Designing a minibinder against an archaeal dephospho-CoA kinase

How does a small protein grip a surface of loops and helical segments, where charged side chains lie among nonpolar groups and exposed backbone? Any polar group it buries gives up water and needs a new partner. That is the problem this site poses on the GTP-dependent dephospho-CoA kinase of a Nitrososphaerota archaeon. Every structure and outcome here is computed rather than measured.

Target sequence: MPLKEYRLPSSLRERLAKPIGKLFRDEETKGRAFRSELEKASFVITVGDRVTERIAELGRIPEVQVVDGRERRVERRMPDVHYSRLIRVLNPAGTITNEALDGIAQAVKERDGSVRVVVEGEEDLLVIAAVAAAPIGSNIYYGQPLVGVVLVRVDRAAKRRNREILKEMGVPESG

Starting 74-residue binder: DLEDVVREELKKIGVEVIEVVEKPSPSKRWAYFKIKFKDGKTSRLYLKKDENGRPKKISFNEKGKLKPHPIKLQ

The two are predicted to dock like this:
Amino acid sequence: MPLKEYRLPSSLRERLAKPIGKLFRDEETKGRAFRSELEKASFVITVGDRVTERIAELGRIPEVQVVDGRERRVERRMPDVHYSRLIRVLNPAGTITNEALDGIAQAVKERDGSVRVVVEGEEDLLVIAAVAAAPIGSNIYYGQPLVGVVLVRVDRAAKRRNREILKEMGVPESG
Amino acid sequence: DLEDVVREELKKIGVEVIEVVEKPSPSKRWAYFKIKFKDGKTSRLYLKKDENGRPKKISFNEKGKLKPHPIKLQ
Repeated sequence: MPLKEYRLPSSLRERLAKPIGKLFRDEETKGRAFRSELEKASFVITVGDRVTERIAELGRIPEVQVVDGRERRVERRMPDVHYSRLIRVLNPAGTITNEALDGIAQAVKERDGSVRVVVEGEEDLLVIAAVAAAPIGSNIYYGQPLVGVVLVRVDRAAKRRNREILKEMGVPESG
Repeated sequence: DLEDVVREELKKIGVEVIEVVEKPSPSKRWAYFKIKFKDGKTSRLYLKKDENGRPKKISFNEKGKLKPHPIKLQ
């Protein structure tokens, strides 16, 4: 399958610099509201290494965990968090690829354990792919650097906003 | 044996199981189990270890909610 790269427009980059869900500052992630949201979640996706570790420390192994797969001689280690299956995807900086969209969709459909999606490139934009794939009622967590964790509750409004983002990026509608 | 730890902790909190099966995990700090309750329903159960490999807590789905349970020193 040929790799398709959908690039993030500058105007959209500015909009996505703001949290696209509820921001919990680092201290708030220790509180009852954050824990309650996590406990109620029927399906959890994490996007980012630190947020994957944080959610796991609270006792939740995400059904899908999207993590940085870059390994180098002076390398950051991937989260020491359980996963049952591993999928690797290519996703260059500033893009969402068809491979990442398909890989995350495949991960969401898995029925056994936790799926780790290992990203060669950058995973930051893949919260958009996660919202596209996630069942309604899912909780998606991603990190806001130096601030905390953003929770995206996947409801109909979130799906609609996400479809508009993908359309602005030139991603074909699949139906 | 980690399966024995899981069974003992479930017994302490009054959860009856007919099957506990450890599944592979690449994690050093986490172990993964499939459990079958007495009513035949199944759940995923995760056990977290400390840096010395000692069990610290279990987490499993209880009536649609994932609840952590610390393992108390005896």

Each trial makes substitutions in the incumbent, the best design so far, and is judged against it. Substitutions always refer to the binder.

Trial 1. How would a binder carrying W30Y/Y32T fare? Result: likely far worse than the incumbent. On the binder's second strand, Trp30 lies against target Ala56, Ile61, Val81 and His82, while Tyr32 also rests on His82. The variant has no reliable placement. Shrinking both side chains plausibly uncovers this largely nonpolar patch, though their effects cannot be separated.

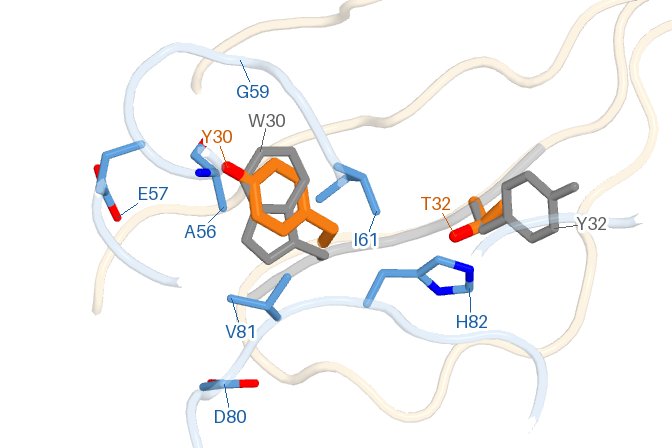
W30Y/Y32T overlaid on the earlier pose near target Ile61, Val81 and His82, with old side chains gray, new ones orange and target residues blue. The close-ups each come from a single predicted structure, whose polar contacts are dashed; the text follows the consensus of the predictions, so the two can differ.

Trial 2. Would W30N/R44D help or hurt? Result: it is predicted to hurt badly, leaving no credible complex. Asparagine is a small, polar replacement for the indole. On the third strand, binder Arg44 pairs with target Glu63 and leans on Gly113, so aspartate would bring like charges together. Either change could suffice.

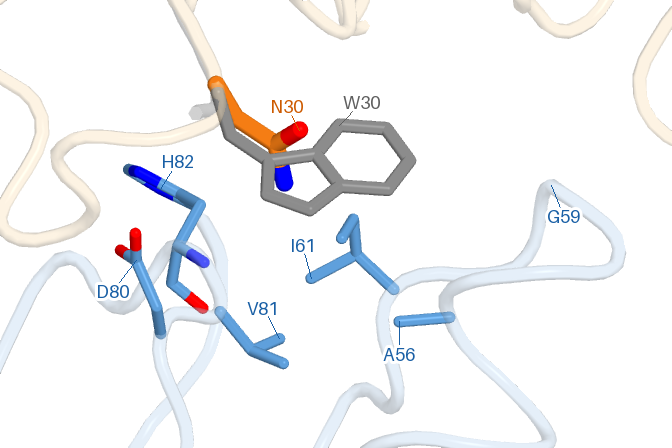
W30N overlaid on the earlier pose near target Ala56, Ile61, Val81 and His82.

Trial 3. What does V5F/W30Y do to affinity? Result: it sharply reduces predicted affinity, and the pose becomes uncertain. Binder Val5, in the first helix, makes no lasting target contact. Suspicion therefore falls on losing Trp30's broad ring, although Phe5 could disturb the fold.

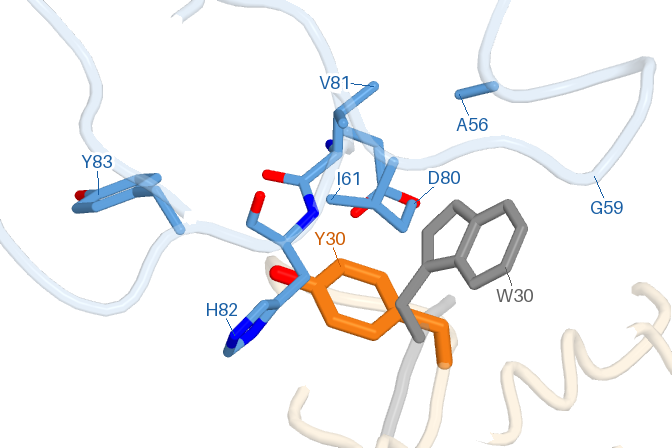
W30Y beside target Ala56, Ile61, Val81 and His82.

Trial 4. What does P26F/K48R do to binding? Result: modelled binding weakens greatly, with no dependable docking. Binder Pro26 sits in a loop against target Tyr83, and Lys48, on the third strand, forms a salt bridge with target Glu57. Arginine keeps that charge, so losing proline's restraint on the loop is a reasonable suspect.

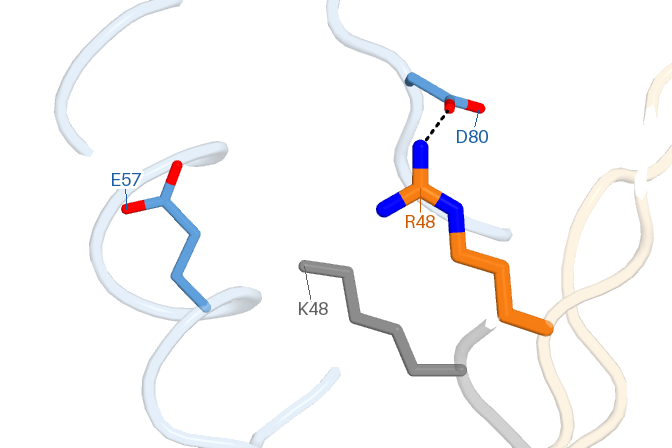
K48R near target Glu57 and Asp80.

Trial 5. Does binding rise after K57M/L73Q? Result: yes, predicted binding rises, and this becomes the incumbent. On the fourth strand, binder Lys57 hydrogen-bonds to the backbone of target Glu57; Met57 instead lies against target Gly59. Binder Lys48 takes up bonding to that backbone, and Trp30 also reaches Gly59. A flexible nonpolar chain may suit glycine's unshielded surface. Position 73, in a loop, makes no regular contact either way, but its share is untested.

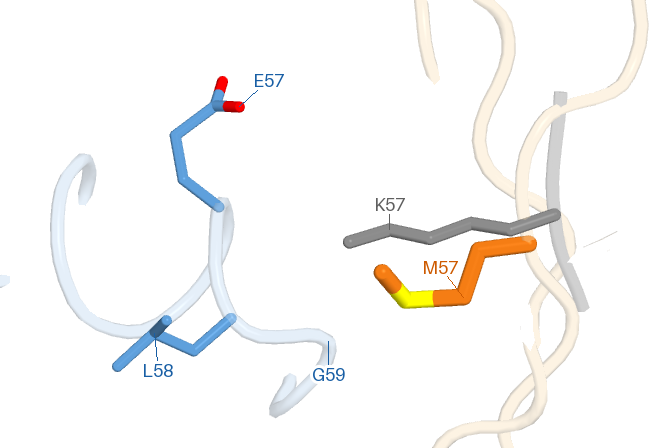
K57M beside target Glu57, Leu58 and Gly59.

Trial 6. What verdict does S59E/G64Y/L66V earn? Result: strongly unfavourable in the prediction, with no trustworthy pose. Binder Ser59, on the fourth strand, hydrogen-bonds to the backbone of target Gly59; Leu66, on the fifth, rests on target Arg60; and loop residue Gly64 grazes target Ser42. Glutamate may fit poorly against that backbone, valine may fall short, or tyrosine may strain the loop.

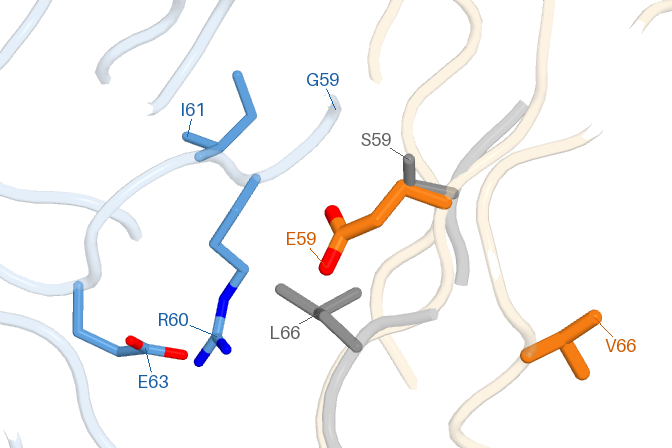
S59E/L66V near target Gly59, Arg60, Ile61 and Glu63.

Trial 7. How would the binder fare with P26V/K48R/G64D? Result: likely far worse, with its placement unresolved. The changes involve binder Pro26 on target Tyr83, Lys48 on target Glu57, and Gly64 near target Ser42. As in trial 4, proline's removal coincides with Arg48, so neither can be singled out, and Asp64 adds another unknown.

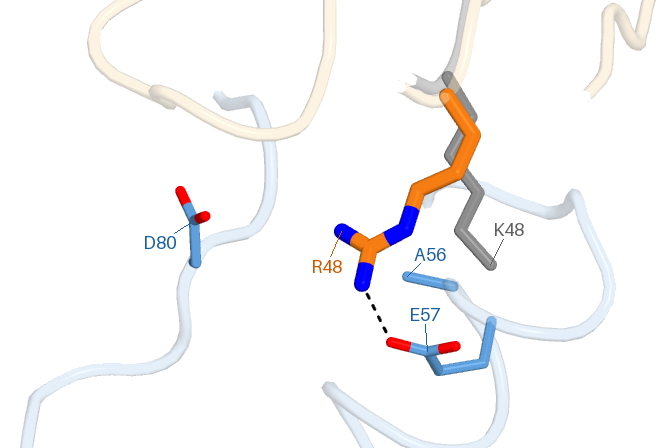
K48R near target Ala56, Glu57 and Asp80.

Trial 8. Does Y46F/P68E help or hurt? Result: it is expected to hurt severely, and no convincing complex emerges. Binder Tyr46, on the third strand, contacts target Ile61 and His82, and phenylalanine removes only its hydroxyl. Binder Pro68, on the fifth, lies against target Glu39, where another glutamate could be repelled. The lost polar group and the added charge are both candidates.

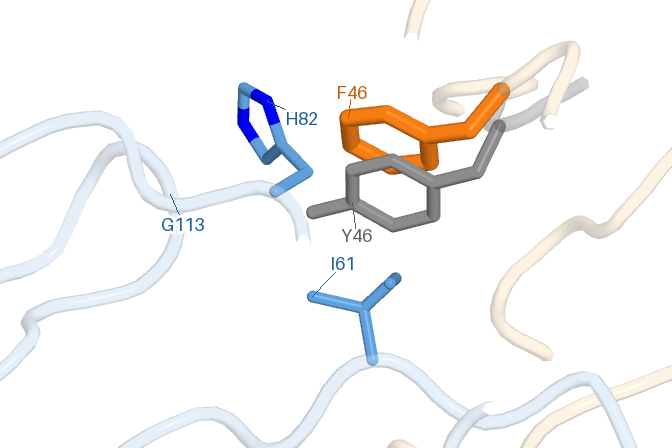
Y46F overlaid on the earlier pose near target Ile61, His82 and Gly113.

Trial 9. What happens to affinity with K34R/G64A? Result: predicted affinity is about the same, so the incumbent stays. On the second strand, binder Arg34 preserves lysine's salt bridge with target Asp112. Ala64 merely brushes target Ala41 and Ser42. Charge is conserved and little bulk is added, which fits the outcome.

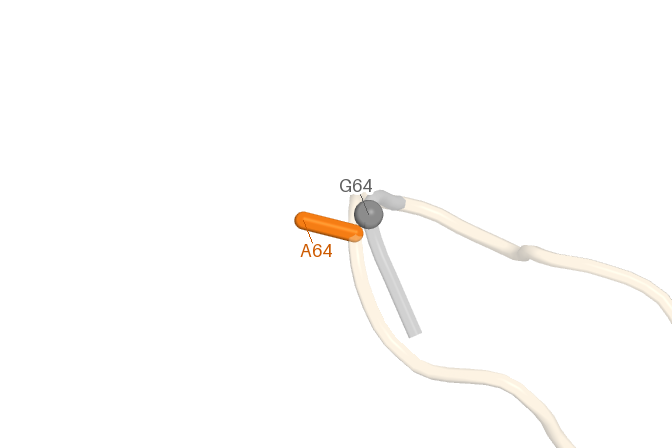
G64A, with no target residue near enough to be drawn.

Trial 10. What does K23Y/K48L/N61M do to binding? Result: it strengthens modelled binding, and all three substitutions are kept. Leu48 gives up lysine's salt bridge and hydrogen bond to target Glu57. Neither it, Tyr23 in a loop, nor Met61 on the fourth strand touches the target consistently. Elsewhere, binder Leu66 gains a backbone-to-backbone hydrogen bond with target Glu39, and Ser59 settles against target Gly59. Binder Arg29 loses its backbone bond to target Asp80, and Trp30 leaves Gly59. The benefit may come indirectly, from a shift in seating.

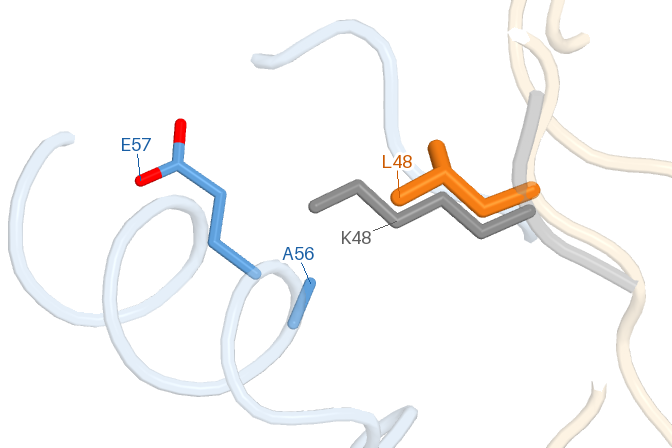
K48L near target Ala56 and Glu57.

Trial 11. Does binding rise with S25K/W30Y? Result: no, predicted binding falls steeply, and the pose is indeterminate. Binder Ser25, in a loop, hydrogen-bonds to target His82, a close fit that a long lysine may not reproduce. Tyr30 again replaces the indole covering target Ala56, Ile61, Val81 and His82. Its repeated losses implicate position 30, though it never changes alone.

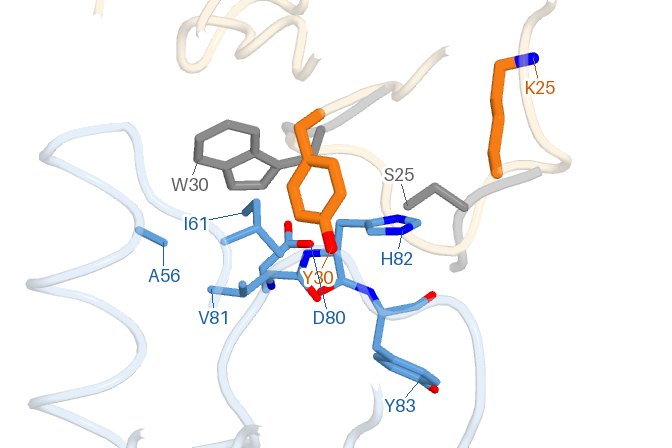
S25K/W30Y overlaid on the earlier pose near target Ile61, Asp80, Val81 and His82.

Trial 12. What is the verdict on K65R/P68V? Result: favourable; computed binding goes up, and this is the new incumbent. Both positions lie on the fifth strand. Binder Lys65 only skims target Glu39, whereas Arg65 lies against target Lys40. Position 68 trades light contact with target Glu39 and Leu58 for light contact with Leu58 and Gly59. Arginine may supply more packing surface, and valine generally suits strands better than proline, so either could contribute.

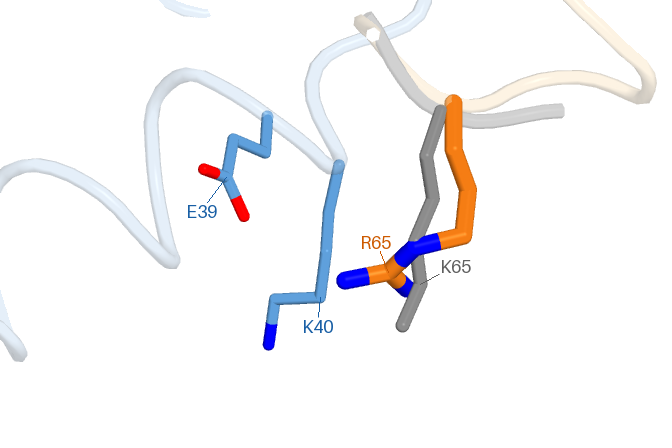
K65R beside target Glu39 and Lys40.

Trial 13. How would a Y32L/L66H binder compare? Result: likely far worse than the incumbent. Binder Leu32 still meets target His82. His66 keeps leucine's backbone bond to target Glu39 and its packing on Glu39 and Arg60, but replaces packing on Gly59 with a backbone hydrogen bond; binder Trp30 now reaches Gly59. These contacts hardly explain so large a loss, though burying a polar imidazole may be costly.

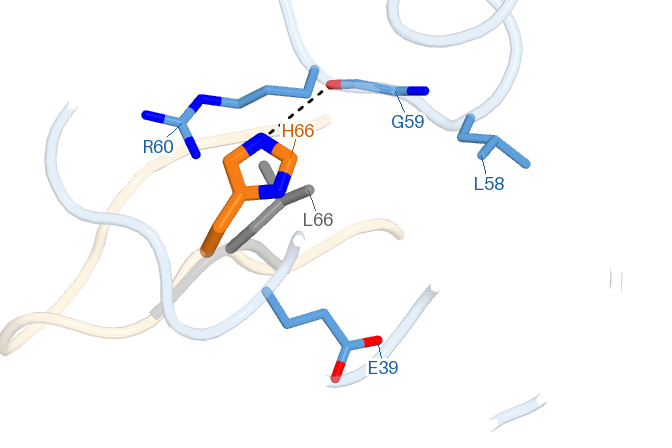
L66H near target Glu39, Gly59 and Arg60.

Trial 14. Would K28N/Y46H help or hurt? Result: neither, really, in the prediction, and it is not carried forward. Binder residue 28, in a loop, bonds to target Asp80 through its backbone, which asparagine preserves. His46 covers target Ile61 and His82 as tyrosine does. Tyrosine itself thus seems dispensable, although trial 8 leaves open whether the ring needs a polar group.

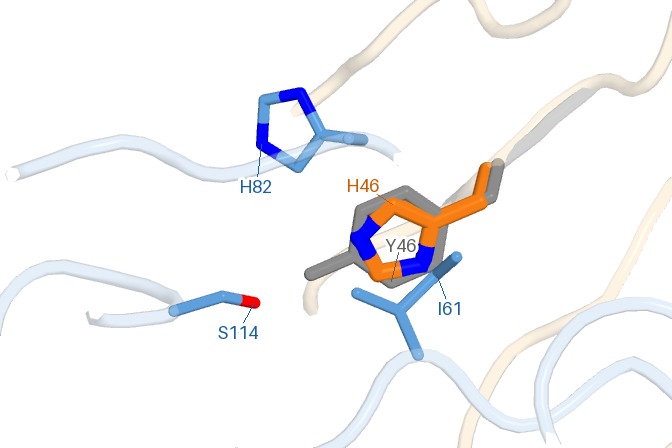
Y46H beside target Ile61, His82 and Ser114.

Trial 15. What does S27G/L66H do to affinity? Result: it reduces expected affinity. Binder Gly27, in a loop, lacks serine's hydrogen bond to target Asp80, and neighbouring Lys28 loses its backbone bond there. His66 again gives up packing on target Gly59. Binder Trp30 and Tyr32 gain bonds to the backbones of target Asp80 and Gly113, respectively, apparently too little to offset a looser loop or a poorer fit at 66.

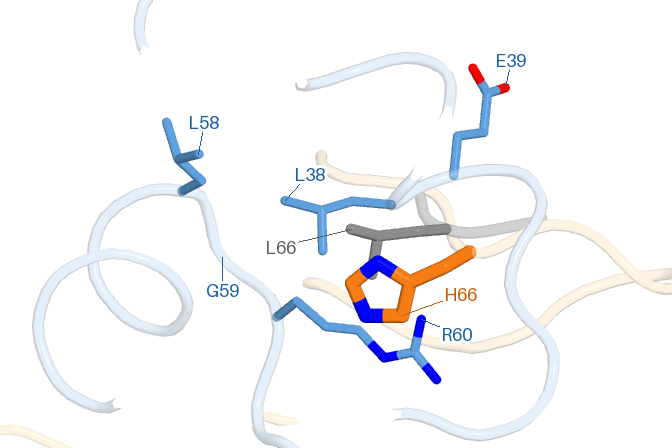
L66H near target Glu39, Leu58, Gly59 and Arg60.

Trial 16. What does Y32L/M57F do to binding? Result: it weakens predicted binding. Binder Leu32 retains contact with target His82, Phe57 adds target Glu57 to methionine's contact with Gly59, and Trp30 gains a bond to the backbone of target Asp80. The contacts leave the decline unexplained. Leu32 also appears in trial 13, hinting that His82 prefers an aromatic neighbour.

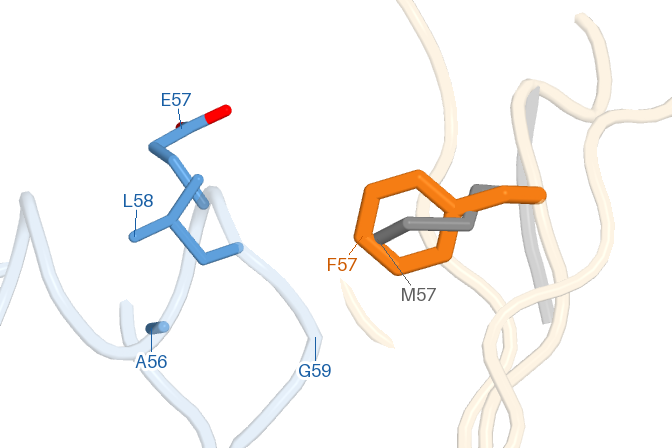
M57F beside target Glu57, Leu58 and Gly59.

Trial 17. Does binding rise after R65M/V68A? Result: no, modelled binding drops sharply, with no secure placement. Methionine removes the guanidinium of binder Arg65, which rests on target Lys40, and alanine trims Val68 near target Leu58 and Gly59. Less surface or a less stable strand could be responsible, but the two substitutions remain entangled.

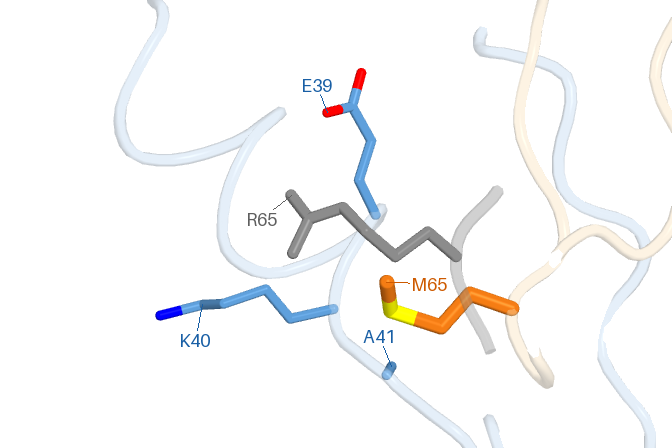
R65M near target Glu39, Lys40 and Ala41.

The best design is the incumbent from trial 12, carrying K23Y/K48L/K57M/N61M/K65R/P68V/L73Q. It is predicted to bind far better than the start, with a confidently modelled interface.

Final sequence: DLEDVVREELKKIGVEVIEVVEYPSPSKRWAYFKIKFKDGKTSRLYLLKDENGRPKMISFMEKGRLKVHPIKQQ

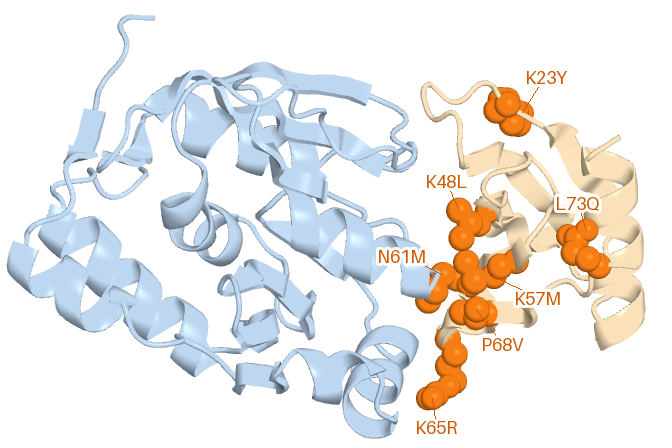
The final complex, target pale blue and binder pale orange, with side chains that differ from the start as orange spheres.

What does this target want? The predictions favor a broad tryptophan at binder position 30 over target Ala56, Ile61, Val81 and His82, flanked by Tyr32 and by tyrosine or histidine at 46. They favor keeping binder Ser25, Pro26 and Ser27 against target His82, Tyr83 and Asp80, and positive side chains at 29, 34 and 44 facing target Glu57, Asp112 and Glu63. Along target Gly59, Arg60, Glu39 and Lys40, they favor flexible Met57, small hydrogen-bonding Ser59, nonpolar Leu66 and long Arg65, with valine at 68. A salt bridge from position 48 appears unnecessary.

They disfavor variants that shrink Trp30 or Tyr32, replace Pro26, put histidine at 66, or place acids at 44, 59 or 68. Since every trial combines substitutions, each preference for a single position remains an inference.